Antibody Fv variants against the ZO-3 SH3 domain

Target, the SH3 domain of dog (Canis lupus familiaris) tight junction protein ZO-3: GDSFYIRTHFELEASPPSGLGFTRGDVFHVLDTLCPGPGPSGARGTHWLAVRMGRDLREQERGIIPNQSRAEQLA

Starting Fv, numbered sequentially along each chain: VH: QITLKESGPTLVKPTQTLTLTCTFSGFSLSTPGFGISWIRQPPGKALEWLASIDFDDDKYNNPSLKSRLTVTKDTSKNQVVLTMTNMDPVDTATYYCARKNGGVYIFEALDIWGQGTLVTVSS VL: DIQMTQSPSSLSTSVGDRVTITCRASQDIGLDLAWYQQKPGKAPKLLIYAAKSLQSGVASRFSGSGSGTDFTFTISSLQPEDVATYFCQQDDGKTSTFGQGTKLEIK

A model of the two together, with the target as the first chain:
């Protein structure tokens, strides 16, 4: 899918090795909404590939975050 | 389908208190990230944000009008109420309520608006 | 308080033309900017959020760019139905400020 930016409105602990943690107000650049999810099956439809963004849009760490549907469940 | 509707008086006299109700359907203010904002627009002029109330009952008022504004919600009735004291003819405007949609991942934006209600302040 | 300065105040151009409207914030607001379209007698309609993200159901000829203090809204090929006033809005989830608007007309 197309890339876009989001700001988080809840907290999530990091889930190593690839799951990014965040606090309310963090900004991410979503790069791929069709990303394989965590775990051995790599099932799609649960997570997005994203990059944490700093205040001046500097890219920081890259990993996966829950997609919108899963985030609504976790929040 | 999401709808919002403003209700209240269309004519008030100077010094009176205006009370407007936003009744909405199709979403709940118990959902994290959602809120309701009130905006006004004098005829032919720019939009002015007045106040907001979020799902967690955080409230924000335009600093230039802060002492005049009170916003409250009743989540069970899907209603938000704006109270604005000491009305003056310069407050004549169309008043809108709109959904603040942060969702869990969306930047705050006013994604759905009510139709607006014109409030005239006149002797 | 953050001030939003929108330019131009009005614009008259032809169907098919590229339209550019700018918005400048008095301080760095990151990506906390949205663009709205308002047709006469109607409520505003959200077009762009987070400075660059197209709202669902909005035509792809509309786009936004910029970050920090300087933002641009573009209509790639003006259509007759795009006659409206356009507003930018800074919104950090707490307080909000609108630009003064740009009235767009077709010549």
């Amino acid at each position: 899918g197309d890339s876009f930016y989001i700001r988080t409105h809840f907290e999530l602990e990091a889930s190593p090795p690839s799951g990014l943690g965040f606090t309310r107000g963090d900004v991410f650049h979503v790069l791929d909404t069709l990303c394989p999810g965590p775990g051995p099956s790599g099932a799609r439809g649960t997570h997005w590939l994203a990059v944490r963004m700093g205040r001046d849009l500097r890219e920081q760490e890259r990993g996966i975050i829950p997609n919108q549907s899963r985030a609504e469940q976790l929040a | 389908q999401i709808t919002l509707k403003e209700s209240g008086p269309t004519l008030v006299k100077p010094t009176q208190t205006l009370t407007l109700t936003c009744t909405f359907s199709g979403f709940s203010l118990s959902t994290p990230g959602f809120g309701i904002s009130w905006i006004r627009q004098p005829p032919g002029k720019a939009l002015e944000w007045l106040a907001s109330i979020d799902f967690d009952d955080d409230k924000y008022n335009n600093p230039s009008l802060k002492s005049r504004l009170t916003v409250t919600k009743d989540t069970s009735k899907n209603q938000v109420v704006l109270t604005m004291t000491n009305m003056d003819p310069v407050d004549t405007a169309t008043y809108y309520c709109a959904r603040k949609n942060g969702g869990v991942y969306i930047f705050e934006a006013l994604d759905i608006w009510g139709q607006g209600t014109l409030v005239t302040v006149s002797s | 308080d953050i001030q939003m300065t929108q330019s131009p105040s009005s614009l008259s151009t032809s169907v098919g033309d590229r339209v550019t409207i700018t918005c400048r914030a008095s301080q760095d607001i990151g990506l906390d900017l949205a663009w709205y379209q308002q047709k006469p007698g109607k409520a505003p309609k959200l077009l762009i959020y987070a400075a660059k993200s197209l709202q669902s159901g909005v035509a792809s000829r509309f786009s936004g760019s910029g970050s920090g203090t300087d933002f641009t809204f573009t209509i790639s090929s003006l259509q007759p139905e795009d006659v409206a006033t356009y507003f930018c809005q800074q919104d950090d989830g707490k307080t909000s400020t609108f630009g003064q608007g740009t009235k767009l007309e077709i010549k």

All structures and binding effects here are computed, and only experiments could confirm them.

1. The first design combines heavy-chain p.Val104His in CDR-H3 with light-chain p.Ala50Arg and p.Ser53Phe in CDR-L2. Val104 shares a backbone hydrogen bond with target His9 and rests against target Phe10, Ala71 and Glu72. Ala50 grazes target Tyr5, and Ser53 grazes target Phe4 and Tyr5. The predicted effect is negative, so the starting Fv remains the current lead. No reliable binding arrangement emerges. The larger side chains may crowd the interface, but none can be blamed individually.

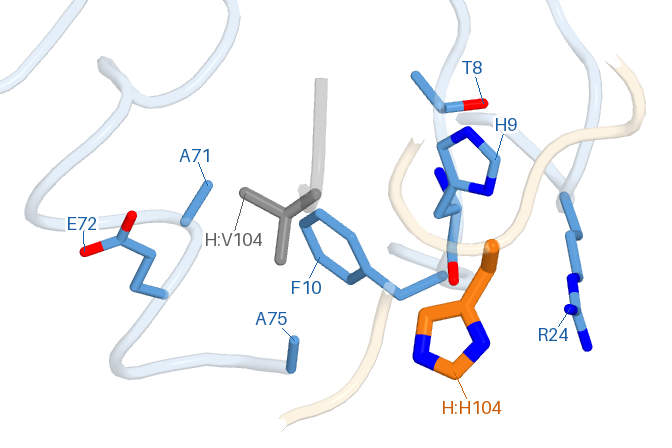
Heavy-chain p.Val104His laid onto the starting pose, with the old side chain gray, the new one orange, and target residues including His9, Phe10, Ala71 and Glu72 blue. In every panel, a dashed line is a polar contact in that particular model; the text follows the consensus of the predictions, so the two can differ.

2. Heavy-chain p.Pro32Ile replaces a CDR-H1 proline that only brushes target Ala75. The modelled interface improves, and this design becomes the current lead. Ile32 now packs against that alanine, probably because its branched, nonpolar side chain reaches farther than the proline ring.

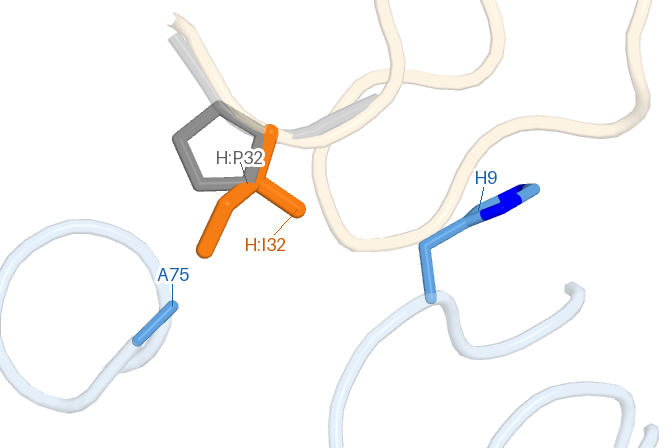
Heavy-chain p.Pro32Ile with target His9 and Ala75.

3. In CDR-L3, light-chain p.Asp92Leu changes a residue whose backbone hydrogen-bonds to target Arg7. The mutation has a negative predicted effect and is dropped. The new pose is uncertain. Although the original bond uses the backbone, the acidic side chain may help by offsetting the arginine's charge.

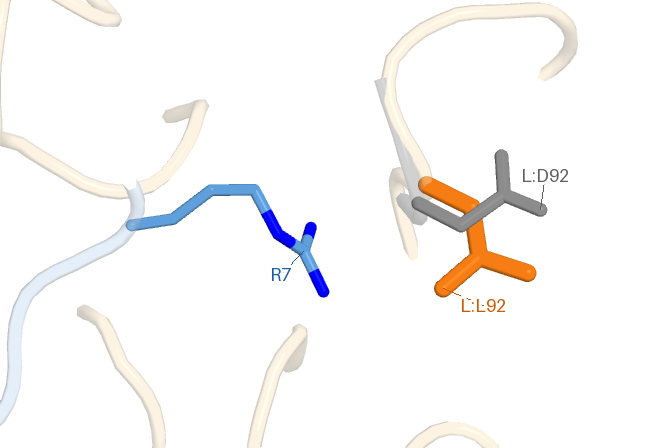
Light-chain p.Asp92Leu beside target Arg7.

4. Heavy-chain p.Phe55Leu trims a CDR-H2 residue in marginal contact with target Arg24. The predicted effect is roughly neutral, and the current lead stays. Leu55 makes no lasting contact, suggesting that the ring contributes little. Heavy-chain Glu108 also loses its salt bridge to target Arg7 and its contacts with target His9, without evident cost.

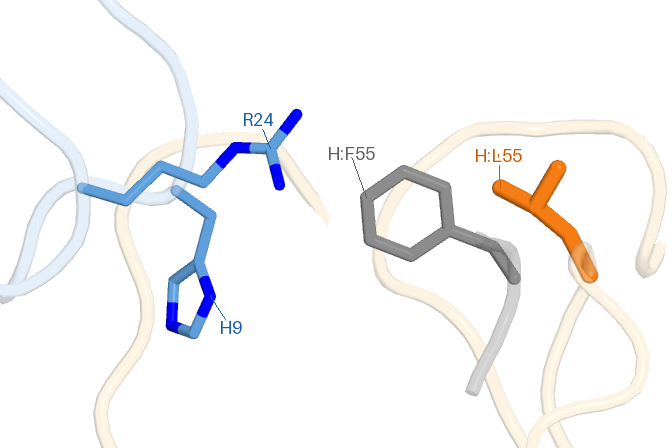
Heavy-chain p.Phe55Leu with target His9 and Arg24.

5. Heavy-chain p.Val104Phe alters only the valine that bonds to the backbone of target His9 and lies against target Phe10, Ala71 and Glu72. The modelled interface deteriorates sharply, so valine is retained. The Fv cannot be placed with confidence. A site too tight for a ring would explain this and would also fit the histidine in design 1.

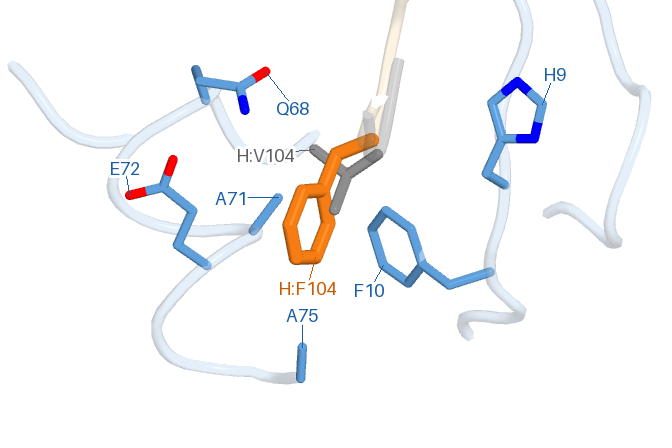
Heavy-chain p.Val104Phe among target His9, Phe10, Ala71 and Glu72.

6. Light-chain p.Asp32Gln exchanges the CDR-L1 aspartate that forms a salt bridge with target Arg7. With a strongly negative predicted effect, the design is set aside. It yields no dependable pose. Glutamine can hydrogen-bond but is neutral and longer, so the arginine likely needs a well-placed negative charge here.

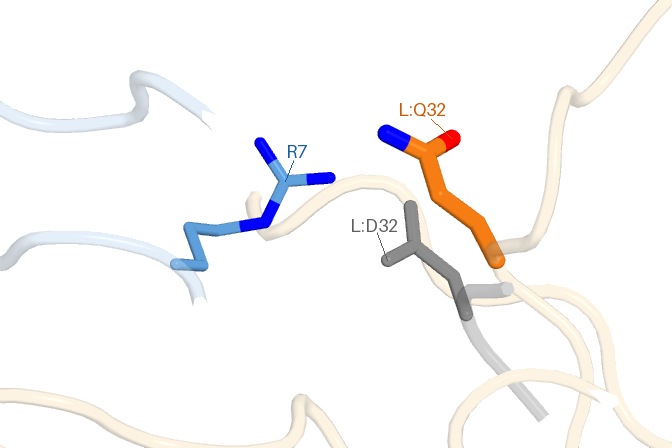
Light-chain p.Asp32Gln beside target Arg7.

7. Heavy-chain p.Phe107Pro replaces the CDR-H3 ring lying across target Tyr5, Ile6, Arg7 and Val27. The modelled interface deteriorates severely, and the current lead keeps phenylalanine. The binding geometry is unresolved. Proline probably covers much less of these strand residues, and its constrained backbone may distort the loop.

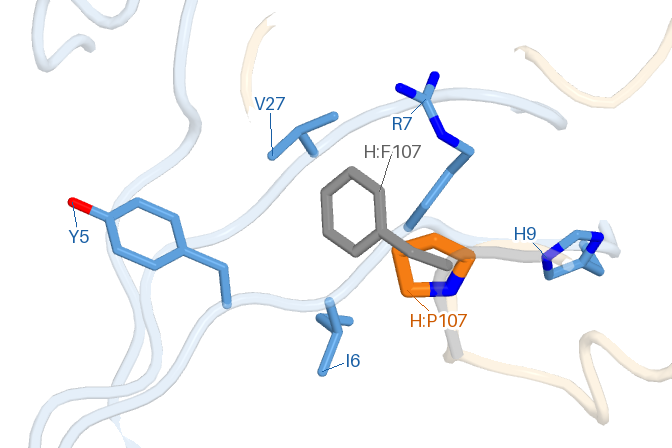
Heavy-chain p.Phe107Pro with target Tyr5, Ile6, Arg7 and Val27.

8. Heavy-chain p.Gly102Arg adds a side chain at a CDR-H3 position with no consistent target contact. Here the predicted effect is negative, and glycine stays. There is no trustworthy pose to explain why. The loop may need glycine's flexibility, or a bulky cation may fit poorly near target His9.

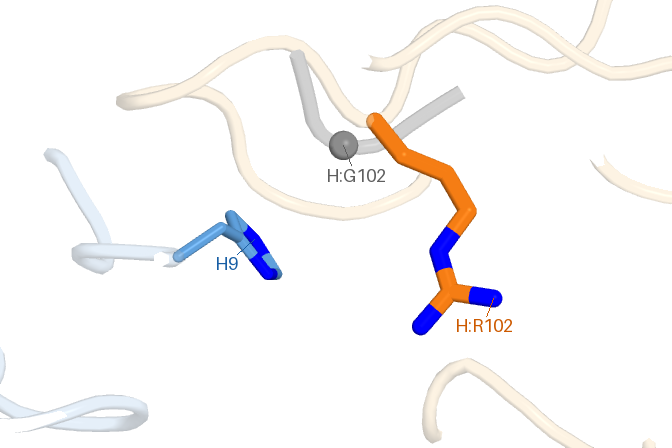
Heavy-chain p.Gly102Arg near target His9.

9. Also in CDR-H3, heavy-chain p.Ile106Met changes a residue whose backbone hydrogen-bonds to target His9. The predicted effect is positive, making this the current lead. Met106 keeps that bond, while the backbone of heavy-chain Gly102 gains a hydrogen bond to the same histidine and heavy-chain Ile32 reaches target Phe10. The benefit seems indirect: an unbranched side chain may let the loop settle more closely.

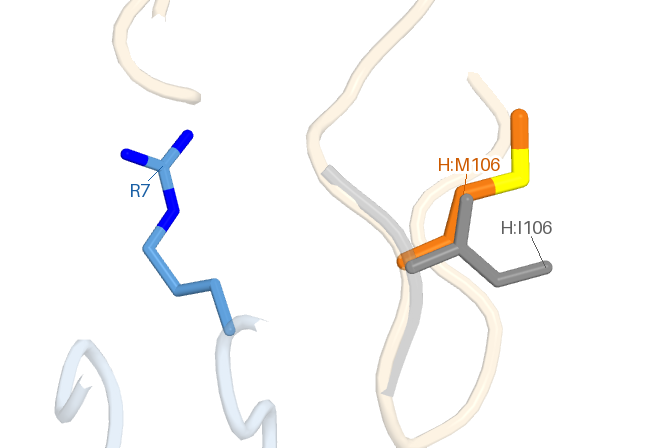
Heavy-chain p.Ile106Met with target Arg7.

10. Light-chain p.Lys52Ser shortens a CDR-L2 residue that makes no stable contact with the target. The modelled interface improves, and the mutation joins the current lead. Ser52 is equally disengaged, but heavy-chain Asp54 and Asp58 gain salt bridges to target Arg24. Local contacts do not explain the result, though shedding positive charge may suit a site bearing several arginines.

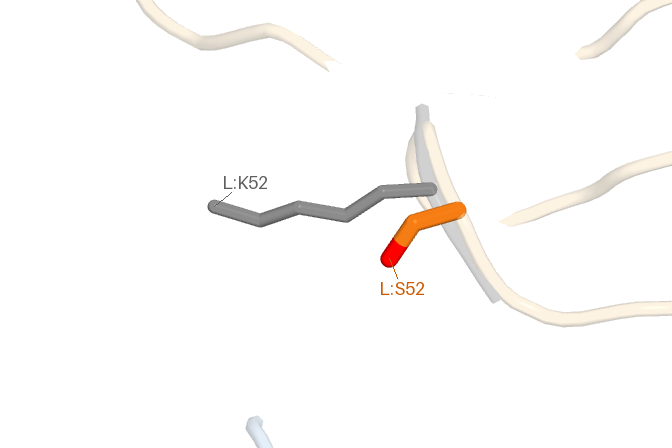
Light-chain p.Lys52Ser, with no target residue near enough to draw.

11. This design joins heavy-chain p.Asp56Asn and p.Phe107Leu with light-chain p.Asp91Glu. In CDR-H2, Asp56 forms a salt bridge with target Arg24. Phe107 covers target Tyr5, Ile6, Arg7 and Val27, while Asp91 in CDR-L3 skims target Arg7. The predicted effect is strongly negative, and none is kept. Asn56 hydrogen-bonds to target Arg24, Leu107 touches only target Arg7, and Glu91 has no steady partner. Heavy-chain Ile32 and Tyr105 lose target Phe10, and heavy-chain Val104 loses target Ala71, although heavy-chain Glu108 gains a hydrogen bond to target His9. Reduced packing and lost charge pairing could both contribute.

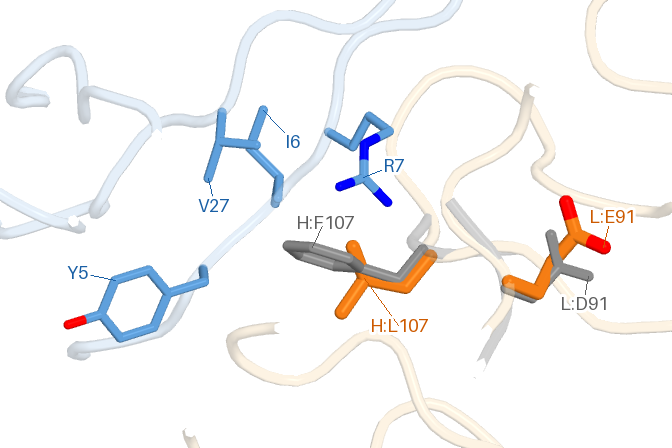
Heavy-chain p.Phe107Leu and light-chain p.Asp91Glu with target Tyr5, Ile6, Arg7 and Val27.

12. Heavy-chain p.Asp58His and p.Tyr105His accompany light-chain p.Asp92Asn. Asp58 in CDR-H2 pairs with target Arg24, and Asp92 lightly touches target Arg7. Tyr105 in CDR-H3 nestles among target Ile6, Thr8, Phe10, Trp48, Pro66 and Ala71, and hydrogen-bonds to the target backbone at Arg7 and Pro66. The modelled interface deteriorates greatly, leaving the current lead in place. No convincing complex emerges. Histidine may underfill the tyrosine's pocket, but the simultaneous loss of acidic residues clouds the cause.

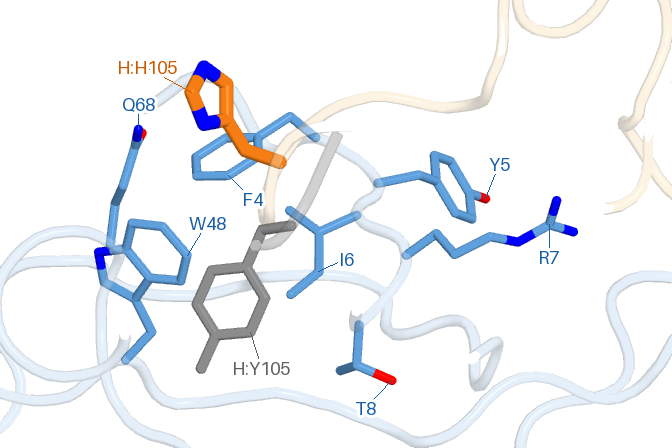
Heavy-chain p.Tyr105His with target residues including Ile6, Arg7, Thr8 and Trp48.

13. Heavy-chain p.Phe34Met and p.Asp54Leu are combined with light-chain p.Asp28Phe. In the current lead, Asp54 in CDR-H2 forms a salt bridge with target Arg24, while Phe34 in CDR-H1 and Asp28 in CDR-L1 lack persistent target contacts. Together their predicted effect is positive, and all three mutations carry forward. Phe28 packs against target Asp56 and Leu57. Met34 and Leu54 make no steady contact, and heavy-chain Asp58 also loses its bridge to target Arg24. The aromatic packing may outweigh the lost bridges, though this design isolates no single mutation.

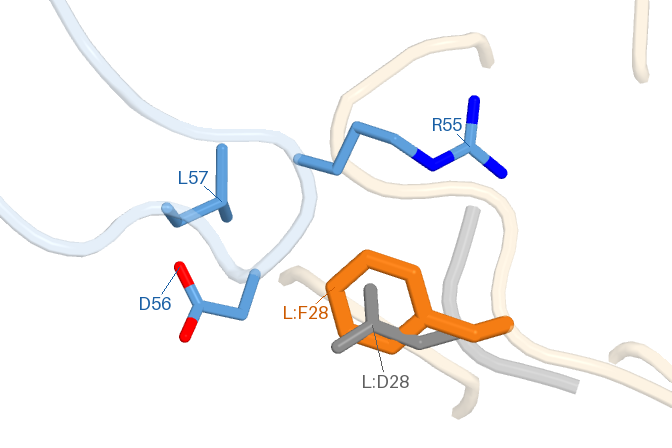
Light-chain p.Asp28Phe with target Arg55, Asp56 and Leu57.

14. Heavy-chain p.Tyr105Leu changes only the tyrosine seated among target Ile6, Thr8, Phe10, Trp48, Pro66 and Ala71. The modelled interface deteriorates, so tyrosine remains. Leu105 preserves the backbone bond to target Arg7 and much of the packing, but loses target Phe10 and Pro66, including the hydrogen bond to the latter. Leucine apparently suits the nonpolar lining but lacks the ring's reach and the hydroxyl.

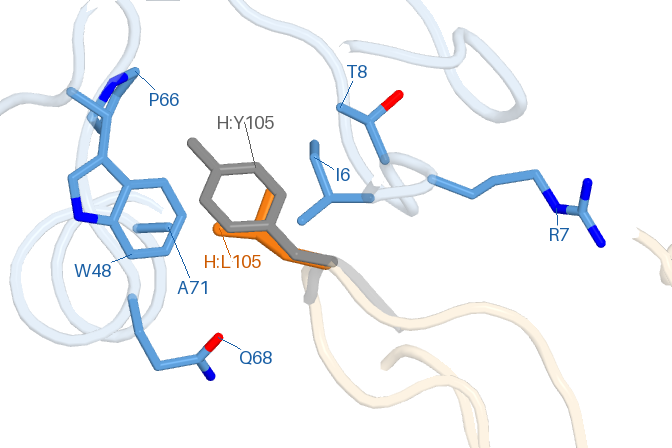
Heavy-chain p.Tyr105Leu among target Ile6, Thr8, Trp48, Pro66 and Ala71.

15. Heavy-chain p.Tyr105Trp comes with light-chain p.Leu31Arg and p.Asp92Gln. Tyr105 occupies the pocket just described, Leu31 in CDR-L1 leans on target Tyr5 and Leu57, and Asp92 grazes target Arg7. A large negative predicted effect leaves the current lead unchanged. The pose is too uncertain to assign contacts. Tryptophan may overfill the pocket, arginine may disrupt nonpolar packing, and glutamine removes a charge, but these effects cannot be separated.

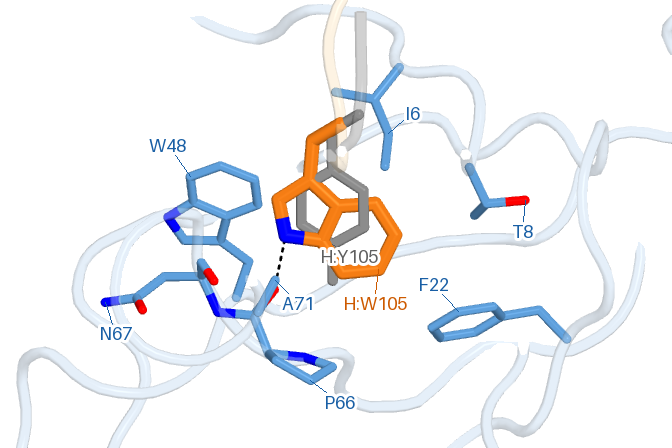
Heavy-chain p.Tyr105Trp with target residues including Ile6, Phe22, Trp48 and Pro66.

16. Light-chain p.Phe28Lys replaces the ring resting on target Asp56 and Leu57. The predicted effect is negative, and phenylalanine is kept. Lys28 finds no stable partner, even with the target aspartate nearby. This loop seems to favor a broad nonpolar face, and target Arg55 may also repel lysine.

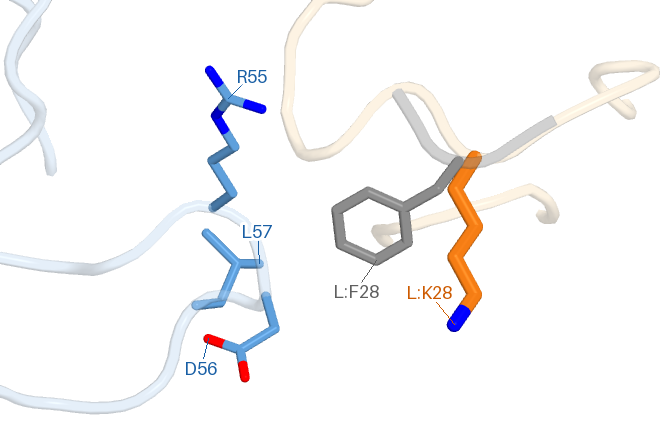
Light-chain p.Phe28Lys with target Arg55, Asp56 and Leu57.

Design 13 is the best overall, with a confidently modelled interface and predicted binding far better than at the start. It carries heavy-chain p.Pro32Ile, p.Phe34Met, p.Asp54Leu and p.Ile106Met, plus light-chain p.Asp28Phe and p.Lys52Ser.

Final Fv: VH: QITLKESGPTLVKPTQTLTLTCTFSGFSLSTIGMGISWIRQPPGKALEWLASILFDDDKYNNPSLKSRLTVTKDTSKNQVVLTMTNMDPVDTATYYCARKNGGVYMFEALDIWGQGTLVTVSS VL: DIQMTQSPSSLSTSVGDRVTITCRASQFIGLDLAWYQQKPGKAPKLLIYAASSLQSGVASRFSGSGSGTDFTFTISSLQPEDVATYFCQQDDGKTSTFGQGTKLEIK

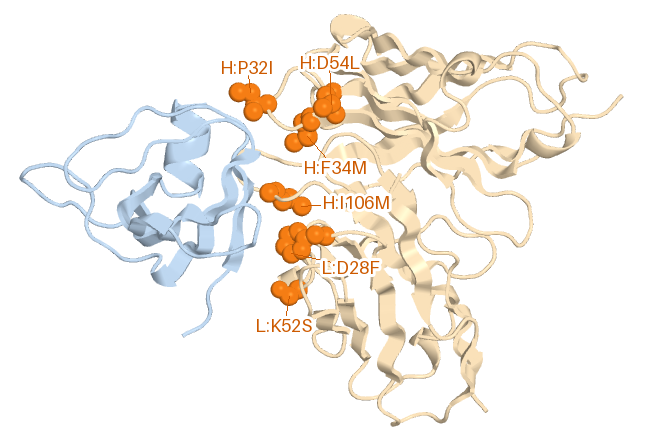
The whole final complex, with the target pale blue, the Fv pale orange and side chains that differ from the start as orange spheres.

The predictions favor an interface built around heavy-chain CDR-H3, whose backbone hydrogen-bonds to target Arg7 and His9. That loop does best with compact Val104, Tyr105 filling the pocket by target Trp48 and Pro66, and aromatic Phe107 across target Tyr5 and Val27. Small Gly102 and flexible Met106 appear to help it seat.

Around this core, the models favor acidic light-chain Asp32 and Asp92 near target Arg7. Heavy-chain Asp56 keeps its pairing with target Arg24, whereas the neighboring bridges to that arginine appear expendable. Nonpolar side chains suit the edges: heavy-chain Ile32 on target Ala75, and light-chain Phe28 and Leu31 around target Leu57. Serine is preferred over lysine at light-chain position 52.

The predictions argue against rings at heavy-chain position 104, smaller side chains at heavy-chain 105 or 107, and neutralizing the acids facing target Arg7. Added positive charge also warrants caution, since every design introducing arginine or lysine has a negative predicted effect, though some carry other mutations too.